Client: The target is the RNA polymerase sigma factor YlaC from Corynebacterium.

Target sequence: MSTPSADDQRQFTLTYNETYTKVLAYLRRRSDADTAADLTAEVFVRAWRSREALWDAKHELAWLYGVARNVLLEFYRQRDHDQQGISALEGGASTQRTGGLPQVEHAAPDVTASVDSALDISRTLTSLTRSDQELLTLHAWEGLDAPQIAEVLGIAPGTARVHLHRARSRLAGALAGTPQTHYGSKATR

Starting binder: MSLELFFFRAAVITNLEVMEERAPSEEKKEMTREFKEYIKNKDFSSKEEMLEALQEFLEKLAQ

Folding the sequences together gives this model.
Amino acid sequence: MSTPSADDQRQFTLTYNETYTKVLAYLRRRSDADTAADLTAEVFVRAWRSREALWDAKHELAWLYGVARNVLLEFYRQRDHDQQGISALEGGASTQRTGGLPQVEHAAPDVTASVDSALDISRTLTSLTRSDQELLTLHAWEGLDAPQIAEVLGIAPGTARVHLHRARSRLAGALAGTPQTHYGSKATR
Amino acid sequence: MSLELFFFRAAVITNLEVMEERAPSEEKKEMTREFKEYIKNKDFSSKEEMLEALQEFLEKLAQ
Repeated sequence: MSTPSADDQRQFTLTYNETYTKVLAYLRRRSDADTAADLTAEVFVRAWRSREALWDAKHELAWLYGVARNVLLEFYRQRDHDQQGISALEGGASTQRTGGLPQVEHAAPDVTASVDSALDISRTLTSLTRSDQELLTLHAWEGLDAPQIAEVLGIAPGTARVHLHRARSRLAGALAGTPQTHYGSKATR
Repeated sequence: MSLELFFFRAAVITNLEVMEERAPSEEKKEMTREFKEYIKNKDFSSKEEMLEALQEFLEKLAQ
């Protein structure tokens, strides 16, 4: 481990102050307030240990979100392991099906007037891979562009760009349509 | 927030982003931007609650 300097500490403090709230929000959206606080602390412990990589990163915040993602995945893996150890009943049915995605419930169609838009959004989400769903959340919640998403997820920037464009295009019709359609559409009702 | 609601809100936010880009006036653009931030920050308990808010917004936008 390199010997930290006062300059290192000052530079890291600036990064911490600029990014702490964003990292906490990322984790809270994907867990809960108490878990997020603990995991945020772990993120910055790791970031300090790897501070030279942080400072060499093309996108410091995206690099930190990548660390946060790893910390979060480790947390859920450990929780699943502990749950198997505590609850014998659920060990057989739990996580290692082929699986992946928790089954999105395909609810019976909800027939209220606003429901057509909700059904379209739900169908579009179900059609995306889990990776593309995560990519969508990084864009929507964290405001990341394609190069930043690529860094968080460890995929090629071109892949992130194509998948983000496709996901956005598929979702655009569920509520928005053309601007005239939505902005002036009170026809019929 | 449930996992389903988390992803559903992300999809709604994405739709609102596209609507904001296509807004026909600065007034509508700002209304849409403000509503997008509201959806991001409000603690919704269900999809139904969010859809009610969305419908109210779309009705205001149509005026």

Consultant: All structures and binding effects discussed here come from computation, not measurement.

Client: What happens with the replacements I13L and E17K, in the binder's first helix?

Consultant: Predicted affinity decreases, so the starting design remains the reference. Binder Ile13 rests on target Ala140 and Trp141, while binder Glu17 hydrogen-bonds to target His139 and forms a salt bridge with Arg168. The variant has no reliable placement. Lysine plausibly repels that arginine, though Leu13 may share the blame.

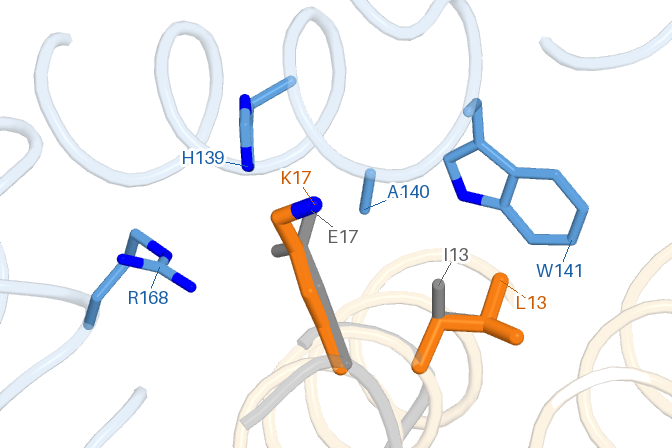
I13L and E17K overlaid on the earlier pose by target His139, Ala140, Trp141 and Arg168, with old side chains gray, new ones orange and target residues blue. Dashes in these pictures mark polar contacts in a single prediction; the description keeps to bonds found in a majority of the models.

Client: How about N15D with E20F, on the same helix?

Consultant: This step is predicted to impair binding and is dropped. Binder Asn15 lies against target Leu171 and Leu175, hydrogen-bonding to the Leu171 backbone, whereas binder Glu20 only grazes target Tyr183. The new binding mode is uncertain, but burying a charged aspartate among leucines would probably be costly.

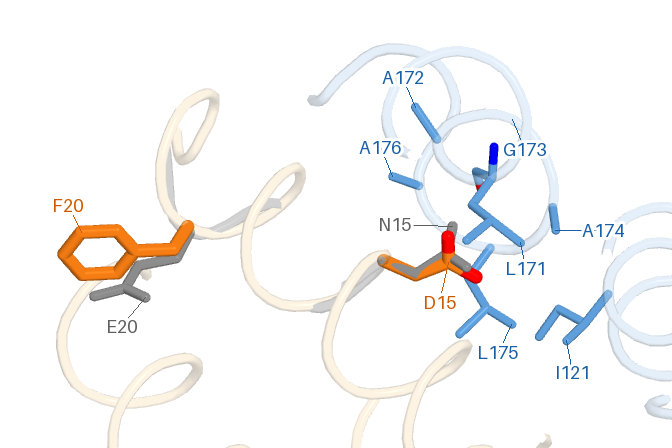
N15D and E20F overlaid on the earlier pose near target Ile121, Leu171 and Leu175.

Client: And E20Y with L51Y?

Consultant: That variant is expected to be a weaker binder, so the reference stands. Leu51, in the binder's third helix, sits against target Ala118. Tyrosine may be too bulky there, but the variant cannot be placed with confidence, and an effect of binder Tyr20 is also possible.

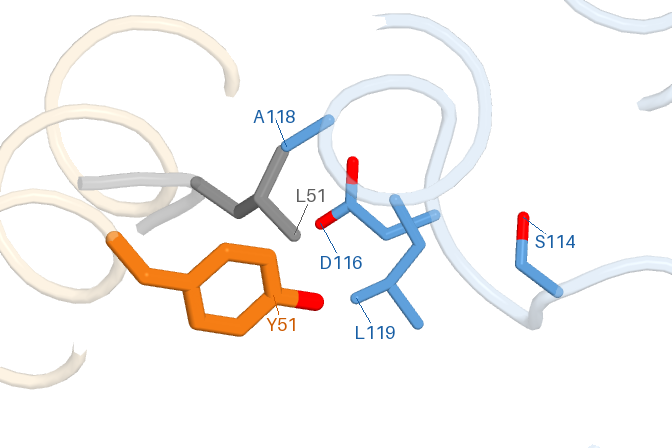
L51Y near target Ser114, Asp116, Ala118 and Leu119.

Client: What about L3Y near the start of the first helix, with A23V in the loop after it?

Consultant: Predicted affinity is about unchanged, and neither is kept. Binder Leu3 has no lasting contact, and tyrosine just brushes target Arg130. The binder shifts, and its residues 19, 23, 24 and 28 lose contact with target Tyr183, while its Asn15 gains a hydrogen bond to the backbone of target Ala172. Gains and losses may cancel.

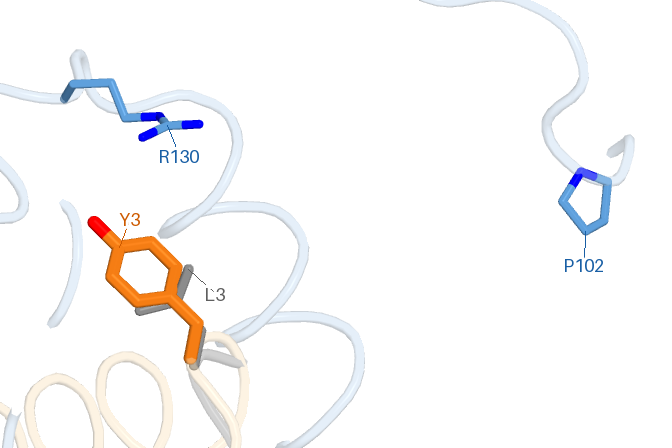
L3Y near target Pro102 and Arg130.

Client: Suppose we pair L3F with F7V in the first helix?

Consultant: Predicted affinity increases, making this the reference. Binder Phe3 finds no stable partner. The smaller binder Val7 keeps target Leu125 and Gln133 but gives up Thr137, and binder Asn15 gains a hydrogen bond to the target's Ala172 backbone. Less bulk at position 7 may let the helix settle better.

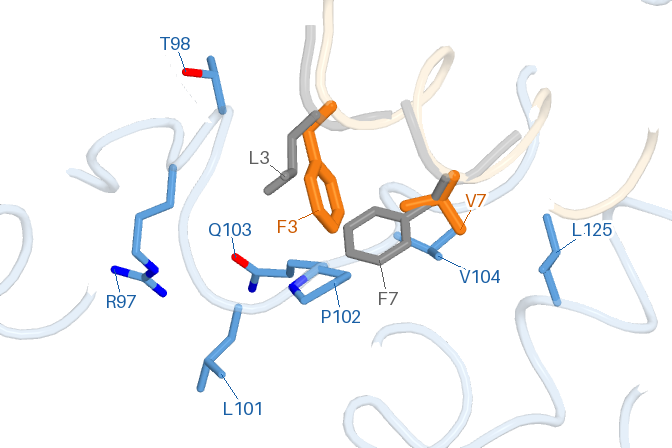
L3F and F7V with target residues including Pro102, Val104 and Leu125.

Client: What do E4Q and T14E do?

Consultant: They are expected to hurt badly and are discarded. Both are on the first helix, but binder Glu4 has no regular contact, while binder Thr14 nestles against target Leu136, Arg168 and Leu171. No dependable pose emerges. I suspect a long, charged glutamate fits poorly between the leucines, despite the nearby arginine.

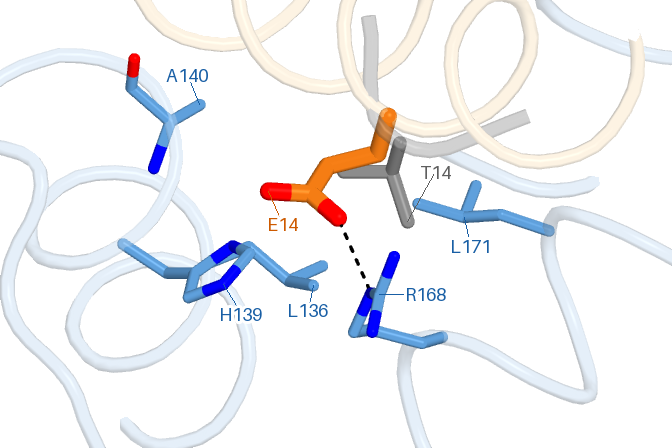
T14E among target Leu136, His139, Ala140, Arg168 and Leu171.

Client: What if F3L restores the leucine, alongside E59K in the third helix?

Consultant: The pair is predicted to be harmless but no help, so the reference keeps Phe3. Neither position holds onto the target before or after, although binder Leu58 loses contact with target His182. This suggests that Val7 supplied the earlier gain.

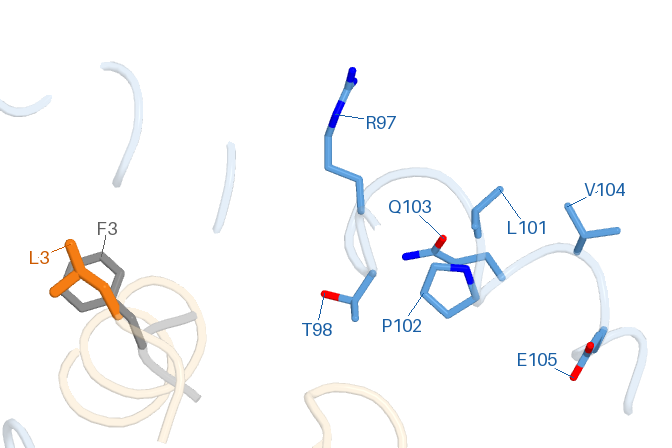
F3L near target Arg97, Leu101, Pro102 and Val104.

Client: How does N15L fare with S45K, in the loop before the third helix?

Consultant: This step is predicted to improve binding and becomes the reference. Binder Leu15 gives up asparagine's hydrogen bond and lies against target Ile121 and Leu175. The pose moves, and binder Phe8, Val18 and Met19 lose contacts with target Ala118, Ala172 and Tyr183, respectively. Position 45 stays off the interface, so the likelier cause is a nonpolar side chain meeting a nonpolar patch.

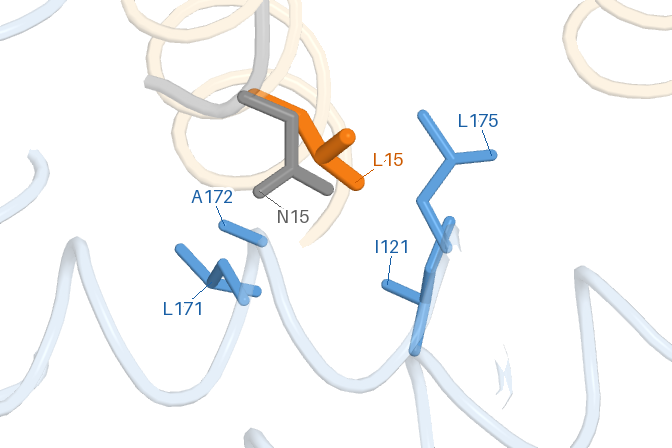
N15L beside target Ile121, Leu171, Ala172 and Leu175.

Client: And L51F with L58F, both in the third helix?

Consultant: They are predicted to be harmful, so both leucines stay. Binder Phe51 still meets target Ala118, binder position 58 loses its faint contact with target Leu175, and binder Gln55 leaves target Ser114. The rings add no new partners and may disturb how the helix sits.

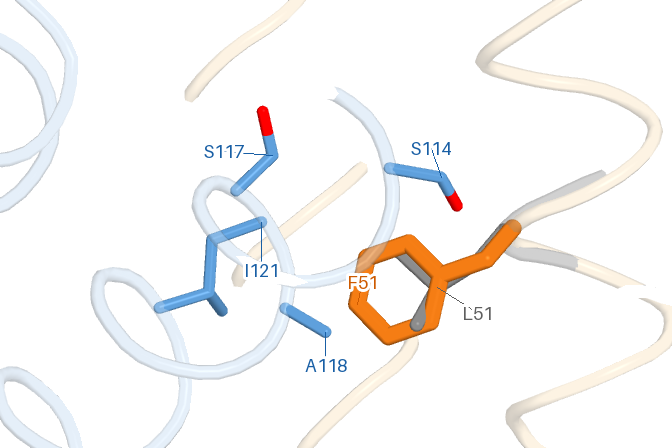
L51F near target Ser114, Ala118 and Ile121, with the old binder overlaid on the new pose.

Client: What comes of F6Y in the first helix and E52R in the third?

Consultant: Predicted affinity decreases sharply, and neither is retained. Binder Phe6 is enclosed by target Arg29, Arg30, Thr137 and Trp141, with a backbone hydrogen bond to Trp141, whereas binder Glu52 has no consistent contact. The variant's position is unresolved. The pocket may have no room for a hydroxyl, though the charge reversal could also matter.

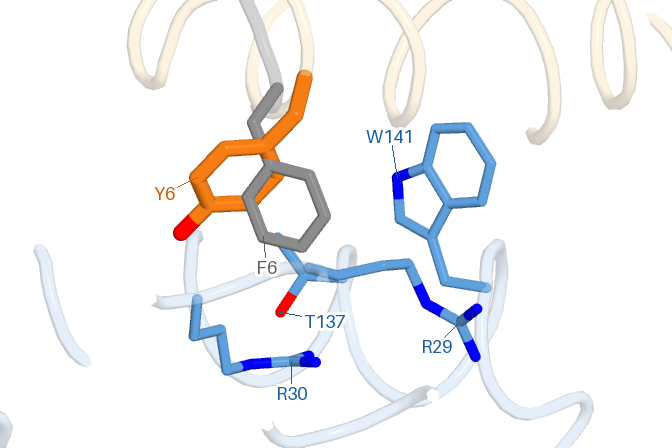
F6Y overlaid on the earlier pose among target Arg29, Arg30, Thr137 and Trp141.

Client: What about F3Y, R9K and L54M together?

Consultant: The result is expected to be a stronger binder and takes over as the reference. Binder Phe3 only skims target Arg130, but Tyr3 rests on it and hydrogen-bonds to both Arg130 and Gln133. Binder Lys9 keeps arginine's contact with target Trp141. In the third helix, Met54 loses a marginal contact with target Ile121, and Gln55 leaves target Ser114. The tyrosine's new bonds are the likeliest explanation, though its earlier appearance with A23V brings no predicted gain, so context seems to matter.

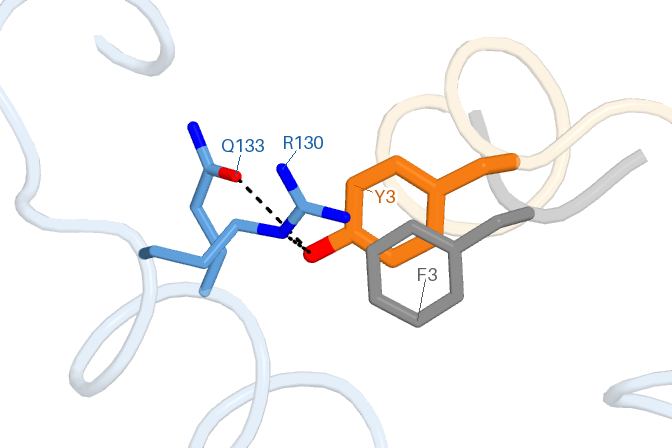
F3Y with target Arg130 and Gln133.

Client: And L15I with V18I, a helical turn apart?

Consultant: Both are carried forward, as the pair is predicted to be helpful. Binder Ile15 touches the same target residues that leucine does in the reference: Ile121, Leu171 and Leu175. Binder Val18 hardly reaches target Arg168 and Ala172, while Ile18 sits firmly against both. Its extra carbon probably fills a gap, although Ile15 may contribute.

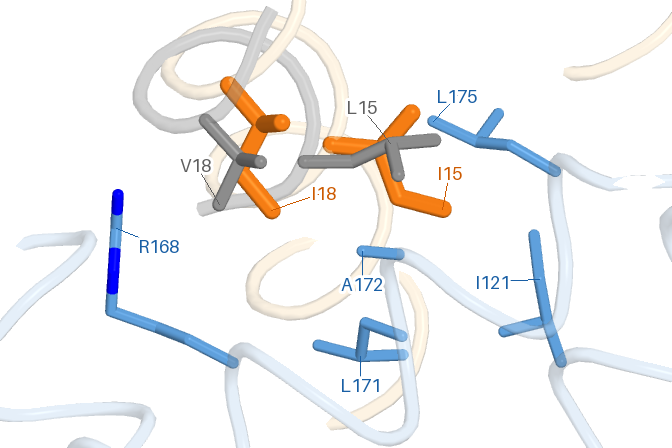
L15I and V18I against target Ile121, Arg168, Leu171, Ala172 and Leu175.

Client: How do Q55M and L58I behave in the third helix?

Consultant: They are expected to hurt, leaving the reference as it is. Binder Gln55 now hydrogen-bonds to target Ser114, while methionine merely brushes Ala113, Ser114 and Ser117. Position 58 makes no lasting contact either way, yet binder Ala23 and Leu61 both lose target Tyr183. Those wider losses may matter as much as the hydrogen bond.

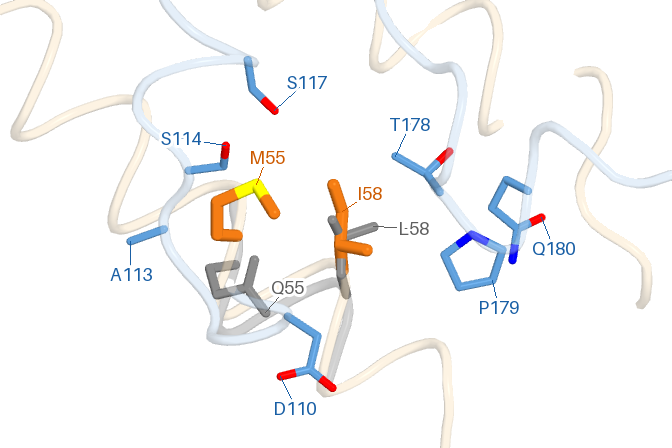
Q55M and L58I near target Ala113, Ser114, Ser117 and Pro179.

Client: What about I18W and R22I, toward the end of the first helix?

Consultant: Predicted affinity decreases, so they are set aside. Binder Trp18 keeps target Ala172 but trades Arg168 for Pro179. Binder Ile22 also meets that proline, replacing arginine's light contacts with target Ala172 and Tyr183, and binder Thr14 picks up target Arg168. Tryptophan may be too large for the space isoleucine fills.

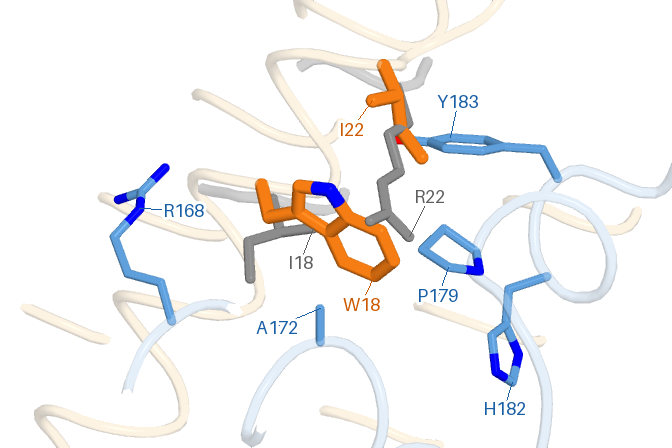
I18W and R22I near target Arg168, Ala172, Pro179 and Tyr183.

Client: And F8Y in the first helix, with K47N in the third?

Consultant: Predicted binding holds level, and the reference stays. Binder Tyr8 keeps phenylalanine's contacts with target Ile121 and Leu125 but loses Ala118. Binder Asn47 lacks lysine's slight touch on target Ser122. Apparently both losses are tolerable.

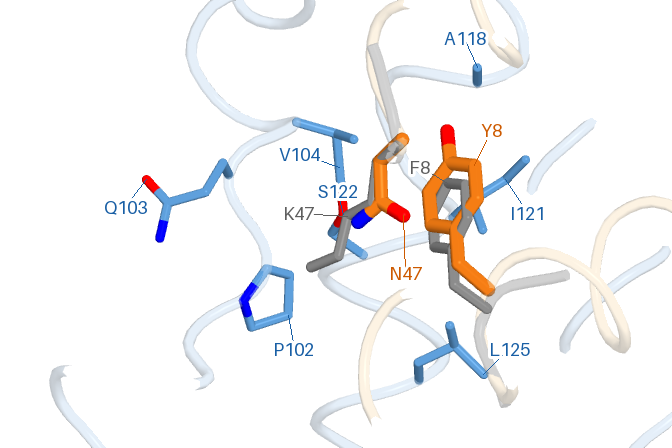
F8Y and K47N near target Ala118, Ile121, Ser122 and Leu125.

Client: What does placing arginines with K47R and Q55R do?

Consultant: It is predicted to be neutral and is not adopted. Binder Arg47 gains a hydrogen bond to target Ser122, while binder Arg55 gives up the one to target Ser114. The two may offset each other, or neither bond may be worth much.

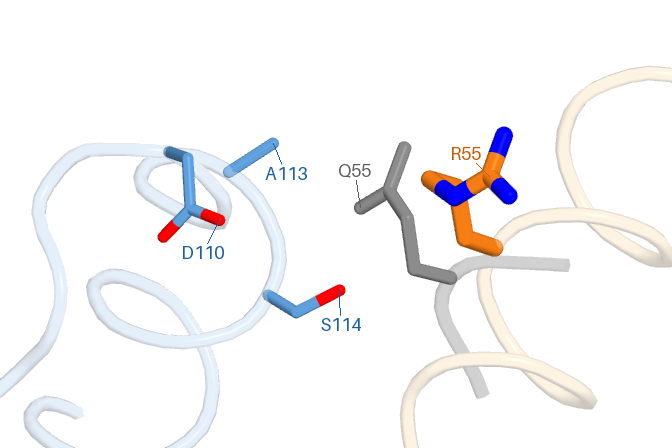
Q55R near target Asp110, Ala113 and Ser114.

Client: How about Y3E with F6G?

Consultant: This is expected to be a much weaker binder and is not kept. Binder Glu3 loses tyrosine's hold on target Arg130 and Gln133, despite a charge that might attract arginine. Binder Gly6 vacates the phenylalanine pocket and scarcely reaches target Trp141, which now meets binder Ala10 instead of Ile13. Removing both rings probably leaves this end poorly anchored, and glycine also tends to destabilize helices.

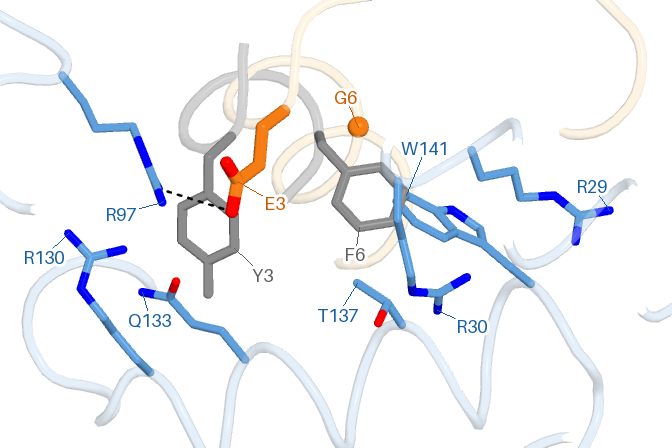
Y3E and F6G with target Arg29, Arg30, Arg130, Gln133, Thr137 and Trp141.

Client: Which design comes out best overall?

Consultant: The reference reached with L15I and V18I. It carries L3Y, F7V, R9K, N15I, V18I, S45K and L54M relative to the start. Its predicted affinity is far higher, and its interface is modelled with confidence.

Final sequence: MSYELFVFKAAVITILEIMEERAPSEEKKEMTREFKEYIKNKDFKSKEEMLEAMQEFLEKLAQ

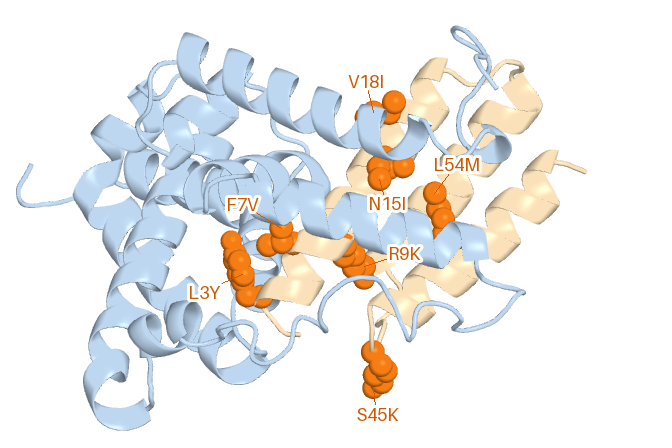
The final complex, with the target pale blue, the binder pale orange and side chains that differ from the start as orange spheres.

Client: So what does this target want from a binder?

Consultant: The predictions favor a largely nonpolar first helix with closely fitted side chains. At one end, they favor binder Phe6 in the pocket of target Arg29, Arg30, Thr137 and Trp141, binder Tyr3 reaching target Arg130 and Gln133, and a compact binder Val7 against target Leu125. Binder position 8 accepts phenylalanine or tyrosine.

Farther along, they favor a small, uncharged binder Thr14, isoleucine or leucine at 15 against the target's Ile121, Leu171 and Leu175, and isoleucine at 18 against its Arg168 and Ala172. Binder Ile13 covers target Trp141, and binder Glu17 and Glu21 pair with target Arg168. Supporting contacts come from binder Leu51 on target Ala118 and the binder's loop and Leu61 on target Tyr183.

The predictions argue against acidic residues at binder positions 3, 14 and 15, lysine at 17, tyrosine or glycine at 6, and aromatic bulk at 18 or 51. Since the replacements always come in groups, each single-position preference remains an inference.